Client: The target is a YCII-related domain-containing protein from Actinomycetes, and the sequence may be only one domain of it. The starting binder is a nanobody. Numbering runs straight along each chain, not by an antibody scheme.
Target sequence: MTDYVFSFRVPADYAPNAETPAEWQAWFGELGPALVNIGHAVTEHAVLGEIGGAGSRFVAYSIVAAEDLDAALALAKDCPVLRVGGGVEVGPVMAVAGS
Starting binder sequence: QVQLVESGGGLVQAGGSLRLSCAASGRTDHISLMGWFRQAQGKEREFVATISWEDGSTYYTNSVKGRFTISRDDATNTVYLQMNSLKPEDTAIYYCAAILFLFGVNVEEENDYAYWGQGTQVTVSS

A model of the two together, with the target as the first chain:
């Protein structure tokens, strides 16, 4: 079991609708014990430096436990951002070297 | 899995005051907002007030502004509603509610709140 950072992005012109909160609540419910930290959504977004050409914006993060990267991606497949043209970036939490 | 328990309701004369409490337990580290709704007999449940756990900002429905104050105690994960200058029309069951994830949320919309208490009765006599 390893903790994975899930970083959520949506299209730049995306706006939530009335069903959006319920969709997220349902997905977090499906994650259940795997949801280590529900995370935070951000109120605004700004970029310093090069992050590539982006038609999308960062909107939130969560921490999710999984056996490996493939398992983490399987947990992410029903995330609401994927249904609106967004994406989820997934990476394992790095261990402190020399411990 | 958050549990919310309200207390402090009761009978009070018009012009009086009451203080409601809502204690949160369970996975309280996931709470972003807590608030109060009320439901008078025969009416739909309506928004009263909310407080952000992040920055402490507050928001009130117009009919309670200047009379009600929402506050919080981070150490005990408790939210309070101080109700002053009470009127008979404030008579209702008062519900505590919590929002865990602030994405696309309308704080006045009851369906956007993930967890609810069982309610506490407030009765204001004339």
What does the binding site look like?

Consultant: It is a largely nonpolar surface with a few polar spots. Target helices supply T20, P21, W24, Q25 and F28. Strands supply V10, H40, A41, V59, A60, Y61 and S62, and loops add Y14, P16, A18 and the stretch L35 to G39. The complex is a computed model, and the effects on binding are calculated estimates too, not laboratory measurements.

Client: And how does the starting nanobody sit on it?

Consultant: Mostly through CDR3. Binder F101 lies against target W24, F28, I38, H40 and A60, while F103 meets Y14, T20, W24, A41 and V59. L100 touches I38, and V105 touches P21. D112 also touches P21, and its backbone hydrogen-bonds to Q25. From CDR1, the R27 side chain hydrogen-bonds to the backbone of L35 and V36, and H30 contacts L35, N37 and I38. From CDR2, E54 hydrogen-bonds to H40. This design is the first reference.

Client: Start with F103 in CDR3. What's F103→Y likely to do to binding?

Consultant: Likely enhance it, so Y103 enters the reference. The tyrosine keeps all of F103's target contacts, Y14, T20, W24, A41 and V59, and adds P16. Elsewhere, binder R27 loses its hydrogen bond to the backbone of L35. Tyrosine keeps the aromatic ring and adds a polar hydroxyl, which this mixed surface probably accommodates.

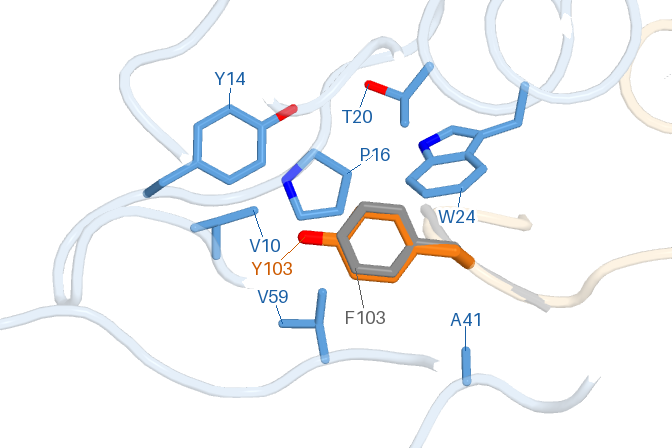
F103→Y in close-up, with the old side chain in gray, the new one in orange and target residues including Y14, P16, T20, W24, A41 and V59 in blue. Each close-up shows one of several predicted models, with close polar atoms joined by dashes; the text counts only contacts that most of the models share.

Client: Next, H30 in CDR1. If it isn't too much trouble, could you let me know whether H30→I is likely to hurt the interaction with the target?

Consultant: No, the interaction probably stays about the same, and the reference keeps H30. In the reference, H30 touches target L35 and I38; isoleucine holds on to I38 only. Binder R27 regains its hydrogen bond to the L35 backbone, but L100 loses its contact with I38. The nonpolar replacement still suits I38, and the mixed gains and losses may roughly cancel.

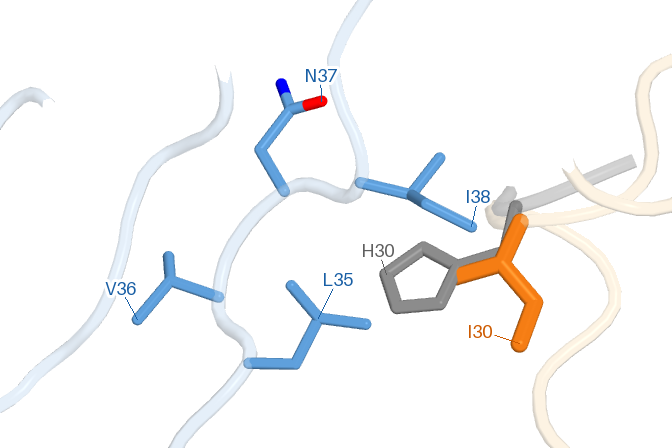
H30→I in close-up, with target residues L35, V36, N37 and I38.

Client: Back to position 103, with a substitution that cuts the side chain down to a methyl group. Does the Y103→A variant retain, exceed or fall short of the reference's binding?

Consultant: It is predicted to fall far short, so Y103 stays. Y103 touches target Y14, P16, T20, W24, A41 and V59. With alanine the model finds no dependable placement for the binder, so no replacement contacts can be read. Alanine is probably too small to fill the space the aromatic ring occupies.

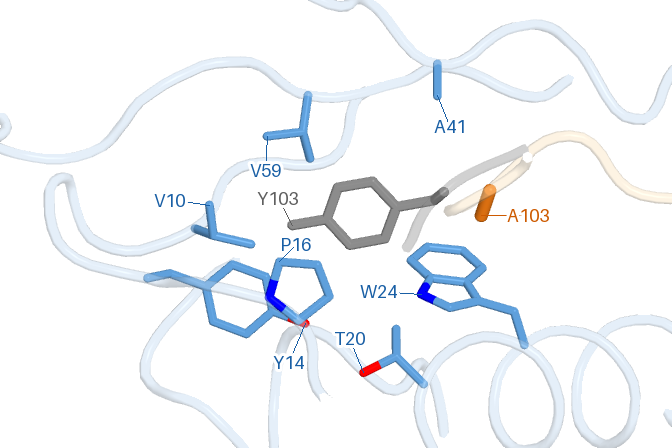
Y103→A in close-up, with target residues including Y14, P16, T20, W24, A41 and V59.

Client: What about an acidic side chain there: what's Y103→E likely to do to binding?

Consultant: Likely diminish it severely; the reference is unchanged. Glutamate is far larger than alanine, yet again the modelled complex is too uncertain to give contacts. What it would have to replace is Y103's hold on W24, A41, V59 and their neighbors on the target. A negative charge is probably a poor match for such a nonpolar surrounding.

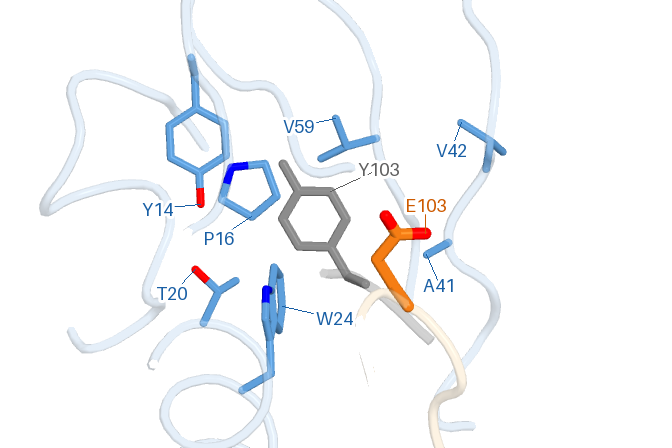
Y103→E in close-up, with target residues including Y14, P16, T20, W24, A41 and V59.

Client: Now the neighboring glycine in CDR3. Is G104→S likely to hurt the interaction with the target?

Consultant: Yes, it likely hurts it, and G104 is retained. In the reference, G104 only grazes target P16, N17 and P21. S104 makes a firmer contact with P16, and binder R27 recovers its hydrogen bond to the L35 backbone, but F101 loses A60. The added side chain, though small, may be enough to disturb a tight spot.

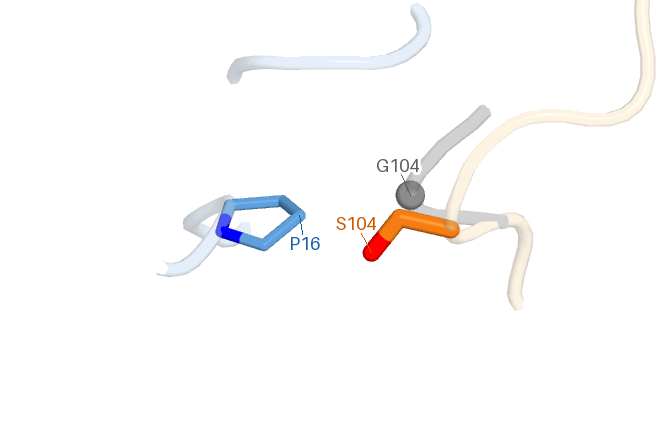
G104→S in close-up, with target residue P16.

Client: L100, also in CDR3, could take an aromatic ring. Determine whether the L100→F variant retains, exceeds or falls short of the binding of the reference.

Consultant: It is expected to fall short, so L100 stays. Both leucine and phenylalanine touch target I38, so the direct contact survives. The differences lie elsewhere: binder R27 gains its hydrogen bond to the L35 backbone, while E54 loses its bond to H40. Phenylalanine's extra bulk may cost more than it returns here.

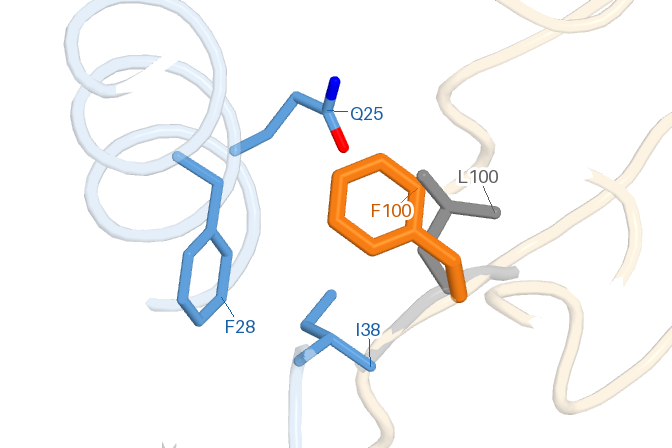
L100→F in close-up, with target residues Q25, F28 and I38.

Client: Returning to 103 with the shorter of the two acids, what's Y103→D likely to do to binding?

Consultant: Likely diminish it by a large margin; Y103 remains in the reference. The tyrosine's contacts with target Y14, P16, T20, W24, A41 and V59 have no readable successor, because the model can't place this variant reliably. Aspartate is both smaller than tyrosine and charged, and either property could plausibly count against it.

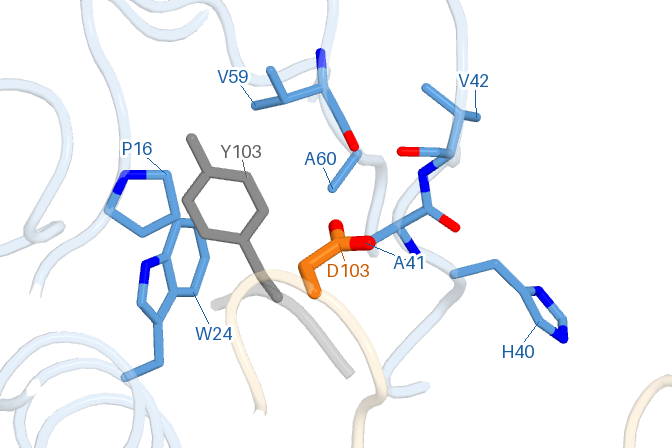
Y103→D in close-up, the variant laid onto the earlier design's pose, with target residues including W24, A41, V42 and V59.

Client: Then a nonpolar side chain without a ring. Is Y103→L likely to hurt the interaction?

Consultant: Yes, it likely hurts it, though less than alanine or either acid does. The reference keeps Y103. L103 still touches target W24 and A41 but gives up Y14, P16, T20 and V59. Binder R27 gains its hydrogen bond to the L35 backbone, which evidently isn't enough to compensate. Leucine is nonpolar, but probably covers less of this surface than an aromatic ring.

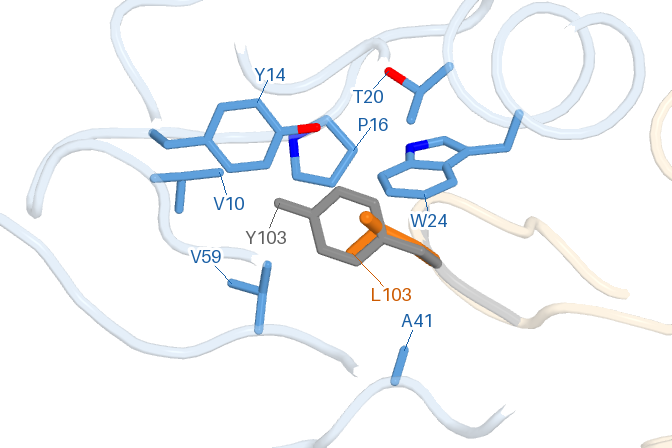
Y103→L in close-up, with target residues including Y14, P16, T20, W24, A41 and V59.

Client: Leucine could also go next door. Does G104→L retain, exceed or fall short of the reference's binding?

Consultant: It is predicted to fall far short, and G104 is kept. The glycine has only slight contact with target P16, N17 and P21, which might suggest room for something larger. The model gives no trustworthy pose for L104, however. Set beside the milder loss with serine, this suggests that bulk is poorly tolerated here.

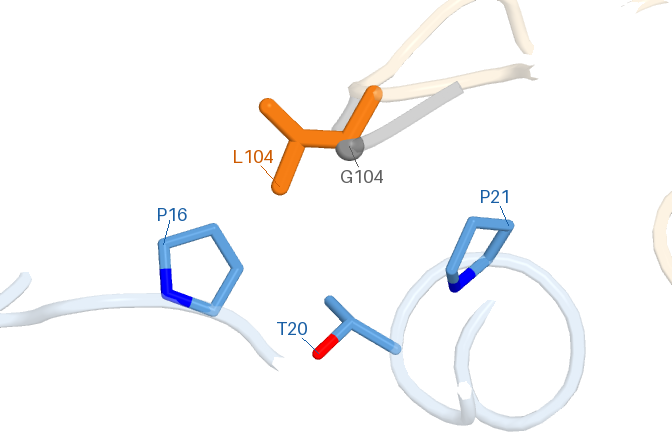
G104→L in close-up, with target residues P16, T20 and P21.

Client: F101 is the other large aromatic in this loop. What's F101→L likely to do to binding?

Consultant: Likely diminish it greatly, so F101 stays. In the reference it reaches target W24, F28, I38, G39, H40 and A60. No confident arrangement emerges with leucine, so it isn't possible to say which of those contacts would survive. Leucine is also nonpolar, so the loss probably reflects the missing ring and its larger surface.

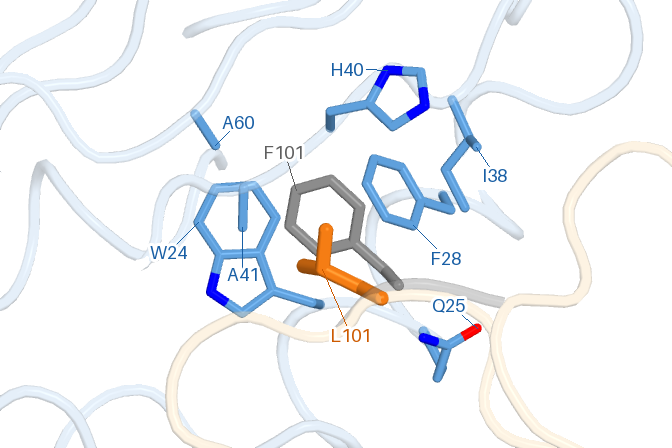
F101→L in close-up, with target residues including W24, F28, I38, H40 and A60.

Client: Further along CDR3, is D112→P likely to hurt the interaction with the target?

Consultant: Yes, it likely hurts it badly; the reference retains D112. That residue touches target P21. With proline, the binding mode becomes too uncertain to describe any contact. Proline's ring restricts the backbone, so the substitution may upset the shape of the loop as well as removing the aspartate side chain.

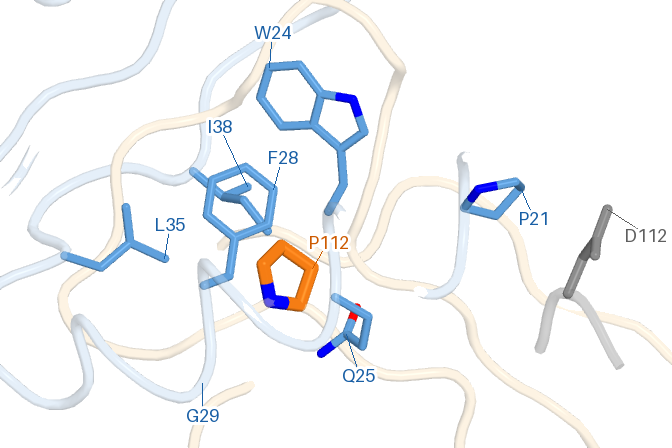
D112→P in close-up, the variant laid onto the earlier design's pose, with target residues including P21, W24 and Q25.

Client: Position 100 again, this time with a charge. Determine whether L100→E retains, exceeds or falls short of the reference's binding.

Consultant: It is expected to roughly retain it, and L100 stays in place. E100 still touches target I38, and binder R27 gains its hydrogen bond to the L35 backbone. Unlike the center of the site around 103, this position seems to accept a negative charge, perhaps because the side chain isn't fully enclosed.

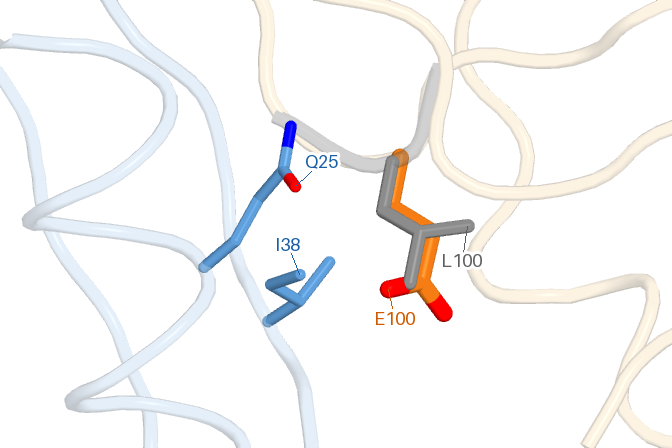
L100→E in close-up, with target residues Q25 and I38.

Client: Glycine and proline both have unusual backbones. What's G104→P likely to do to binding?

Consultant: Likely diminish it heavily, leaving G104 in the reference. The glycine's light contacts with target P16, N17 and P21 can't be compared with the variant's, since its predicted pose isn't dependable. Proline adds bulk and rigidity together; either may be a problem where glycine offers little of both.

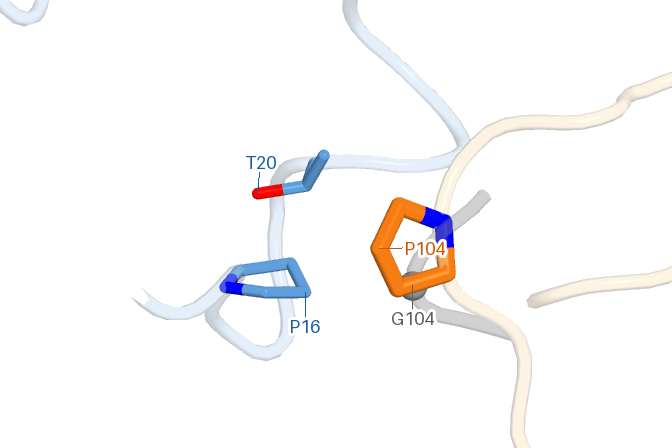
G104→P in close-up, the variant laid onto the earlier design's pose, with target residues P16 and T20.

Client: Position 103 could also carry a long, positively charged side chain. Is Y103→R likely to hurt the interaction?

Consultant: Yes, it likely hurts it a great deal, so Y103 remains. Arginine has the length to reach widely, but the model finds no reliable pose and hence no contacts to set against Y103's six target partners. Charge of either sign now looks unfavorable here, probably because the surroundings are mostly nonpolar.

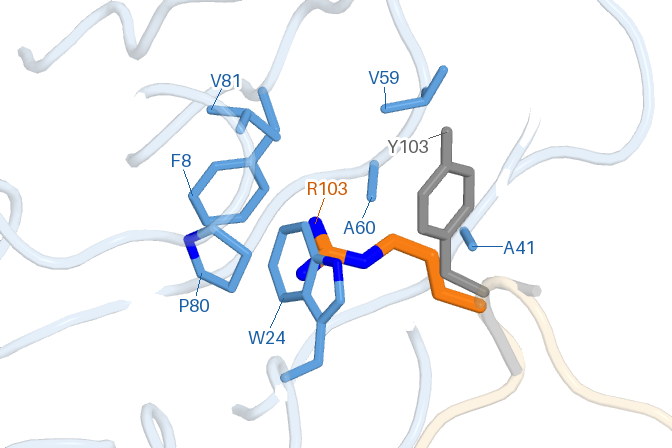
Y103→R in close-up, the variant laid onto the earlier design's pose, with target residues including W24, A41, V59 and A60.

Client: Over to S32 in CDR1. Does S32→K retain, exceed or fall short of the reference's binding?

Consultant: It is predicted to exceed it by a wide margin, so K32 joins Y103 in the reference. S32 has no steady contact with the target. K32's side chain hydrogen-bonds to the backbone of G39 and also lies against H40. Binder R27 regains its bond to the L35 backbone, while F101 loses H40. The longer side chain probably reaches a polar partner that serine can't.

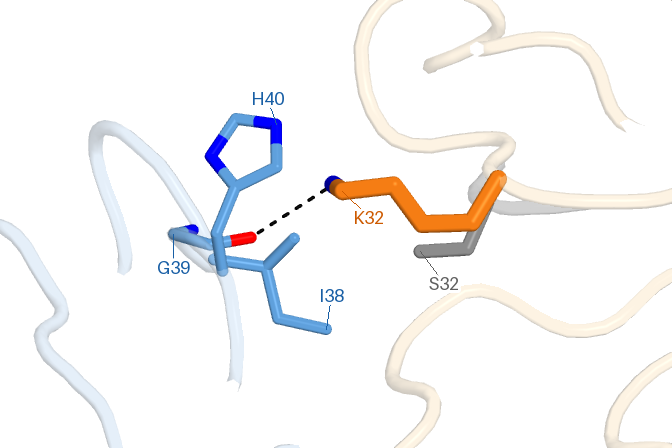
S32→K in close-up, with target residues I38, G39 and H40.

Client: Near the end of CDR3, what's A114→L likely to do to binding?

Consultant: Likely diminish it, so A114 stays. Alanine and leucine both touch target Q25, and the only listed change is a lost hydrogen bond from binder R27 to the L35 backbone. That bond comes and goes among the variants without tracking their predicted binding, so the contacts don't really explain this result. Leucine's greater size may simply be unwelcome.

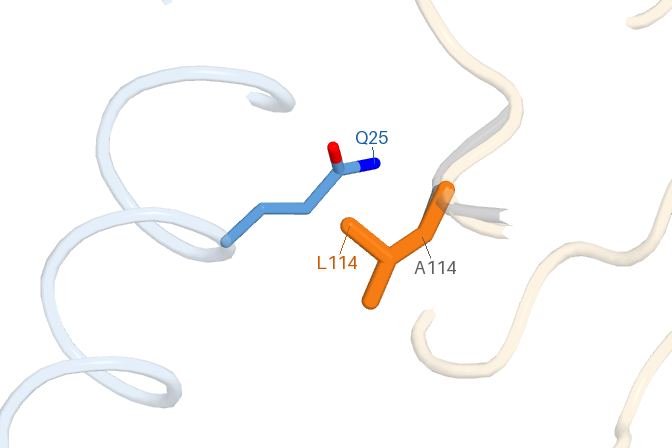
A114→L in close-up, with target residue Q25.

Client: With K32 now in the reference, F101 has a somewhat different set of contacts. Is F101→L likely to hurt the interaction in this setting?

Consultant: Yes, it likely hurts it severely, and F101 is kept. Here the phenylalanine touches target W24, F28, I38 and A60. Once more the leucine variant has no confident pose. The same substitution fares badly with S32 or K32 present, which strengthens the inference that leucine is a poor stand-in for this ring.

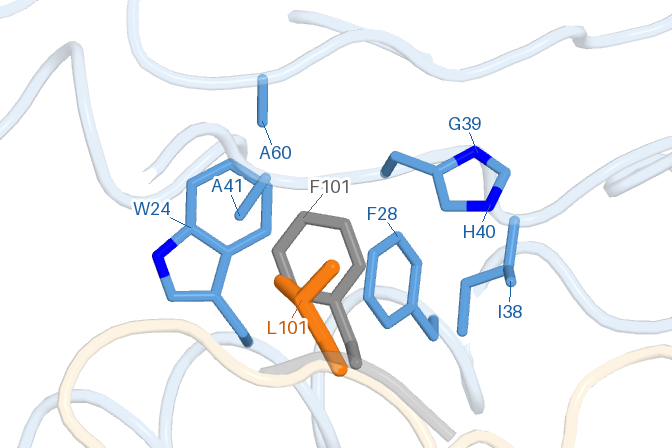
F101→L in close-up, with target residues including W24, F28, I38 and A60.

Client: Which design comes out best overall?

Consultant: The one carrying F103→Y/S32→K, with predicted binding far better than the starting design's. Each substitution is favored in its own trial, with S32→K giving the larger gain, though it is tested only with Y103 already present.
Final binder sequence: QVQLVESGGGLVQAGGSLRLSCAASGRTDHIKLMGWFRQAQGKEREFVATISWEDGSTYYTNSVKGRFTISRDDATNTVYLQMNSLKPEDTAIYYCAAILFLYGVNVEEENDYAYWGQGTQVTVSS

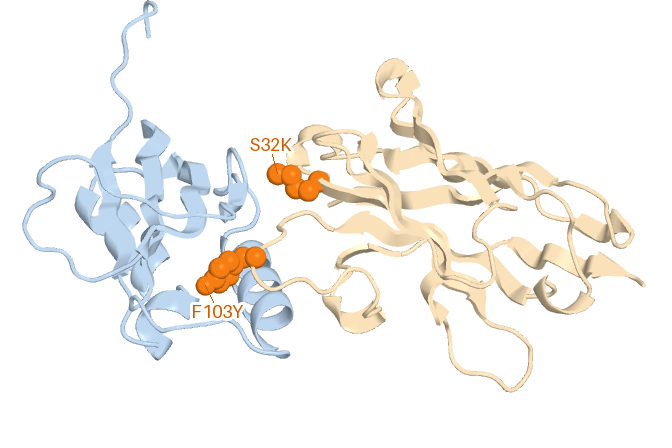
The whole final complex, with the target in pale blue, the binder in pale orange and the side chains that differ from the start shown as orange spheres.

Client: So what does this target want from a binder?

Consultant: The predictions favor two aromatic residues at the center. Position 103 calls for a large ring, with tyrosine preferred to phenylalanine. It meets target Y14, P16, T20, W24, A41 and V59; leucine is a weaker substitute, and alanine, aspartate, glutamate and arginine are all to be avoided. At 101, phenylalanine covers W24, F28, I38 and A60. Leucine is the only alternative tried there, so other aromatics remain an open question.

Client: And around that center?

Consultant: At 32, the predictions favor a long side chain able to hydrogen-bond to the G39 backbone and lie against H40. Lysine does both, but nothing else has been compared with serine. At 104, glycine is favored: serine costs something, and leucine and proline cost far more. Proline is also best avoided at 112, beside P21, and leucine at 114, beside Q25.

Client: Where is there freedom?

Consultant: Position 30 accepts histidine or isoleucine, and position 100 accepts leucine or glutamate but not phenylalanine, at no clear predicted cost or benefit. R27, E54 and V105 also contact the target, but no substitution tests them, so keeping them is the cautious choice. The broader lesson is to match the nonpolar center with aromatic rings, place polar reach toward the G39 and H40 edge, and not judge a variant by one gained hydrogen bond. R27's bond to L35 appears in several variants predicted to bind worse.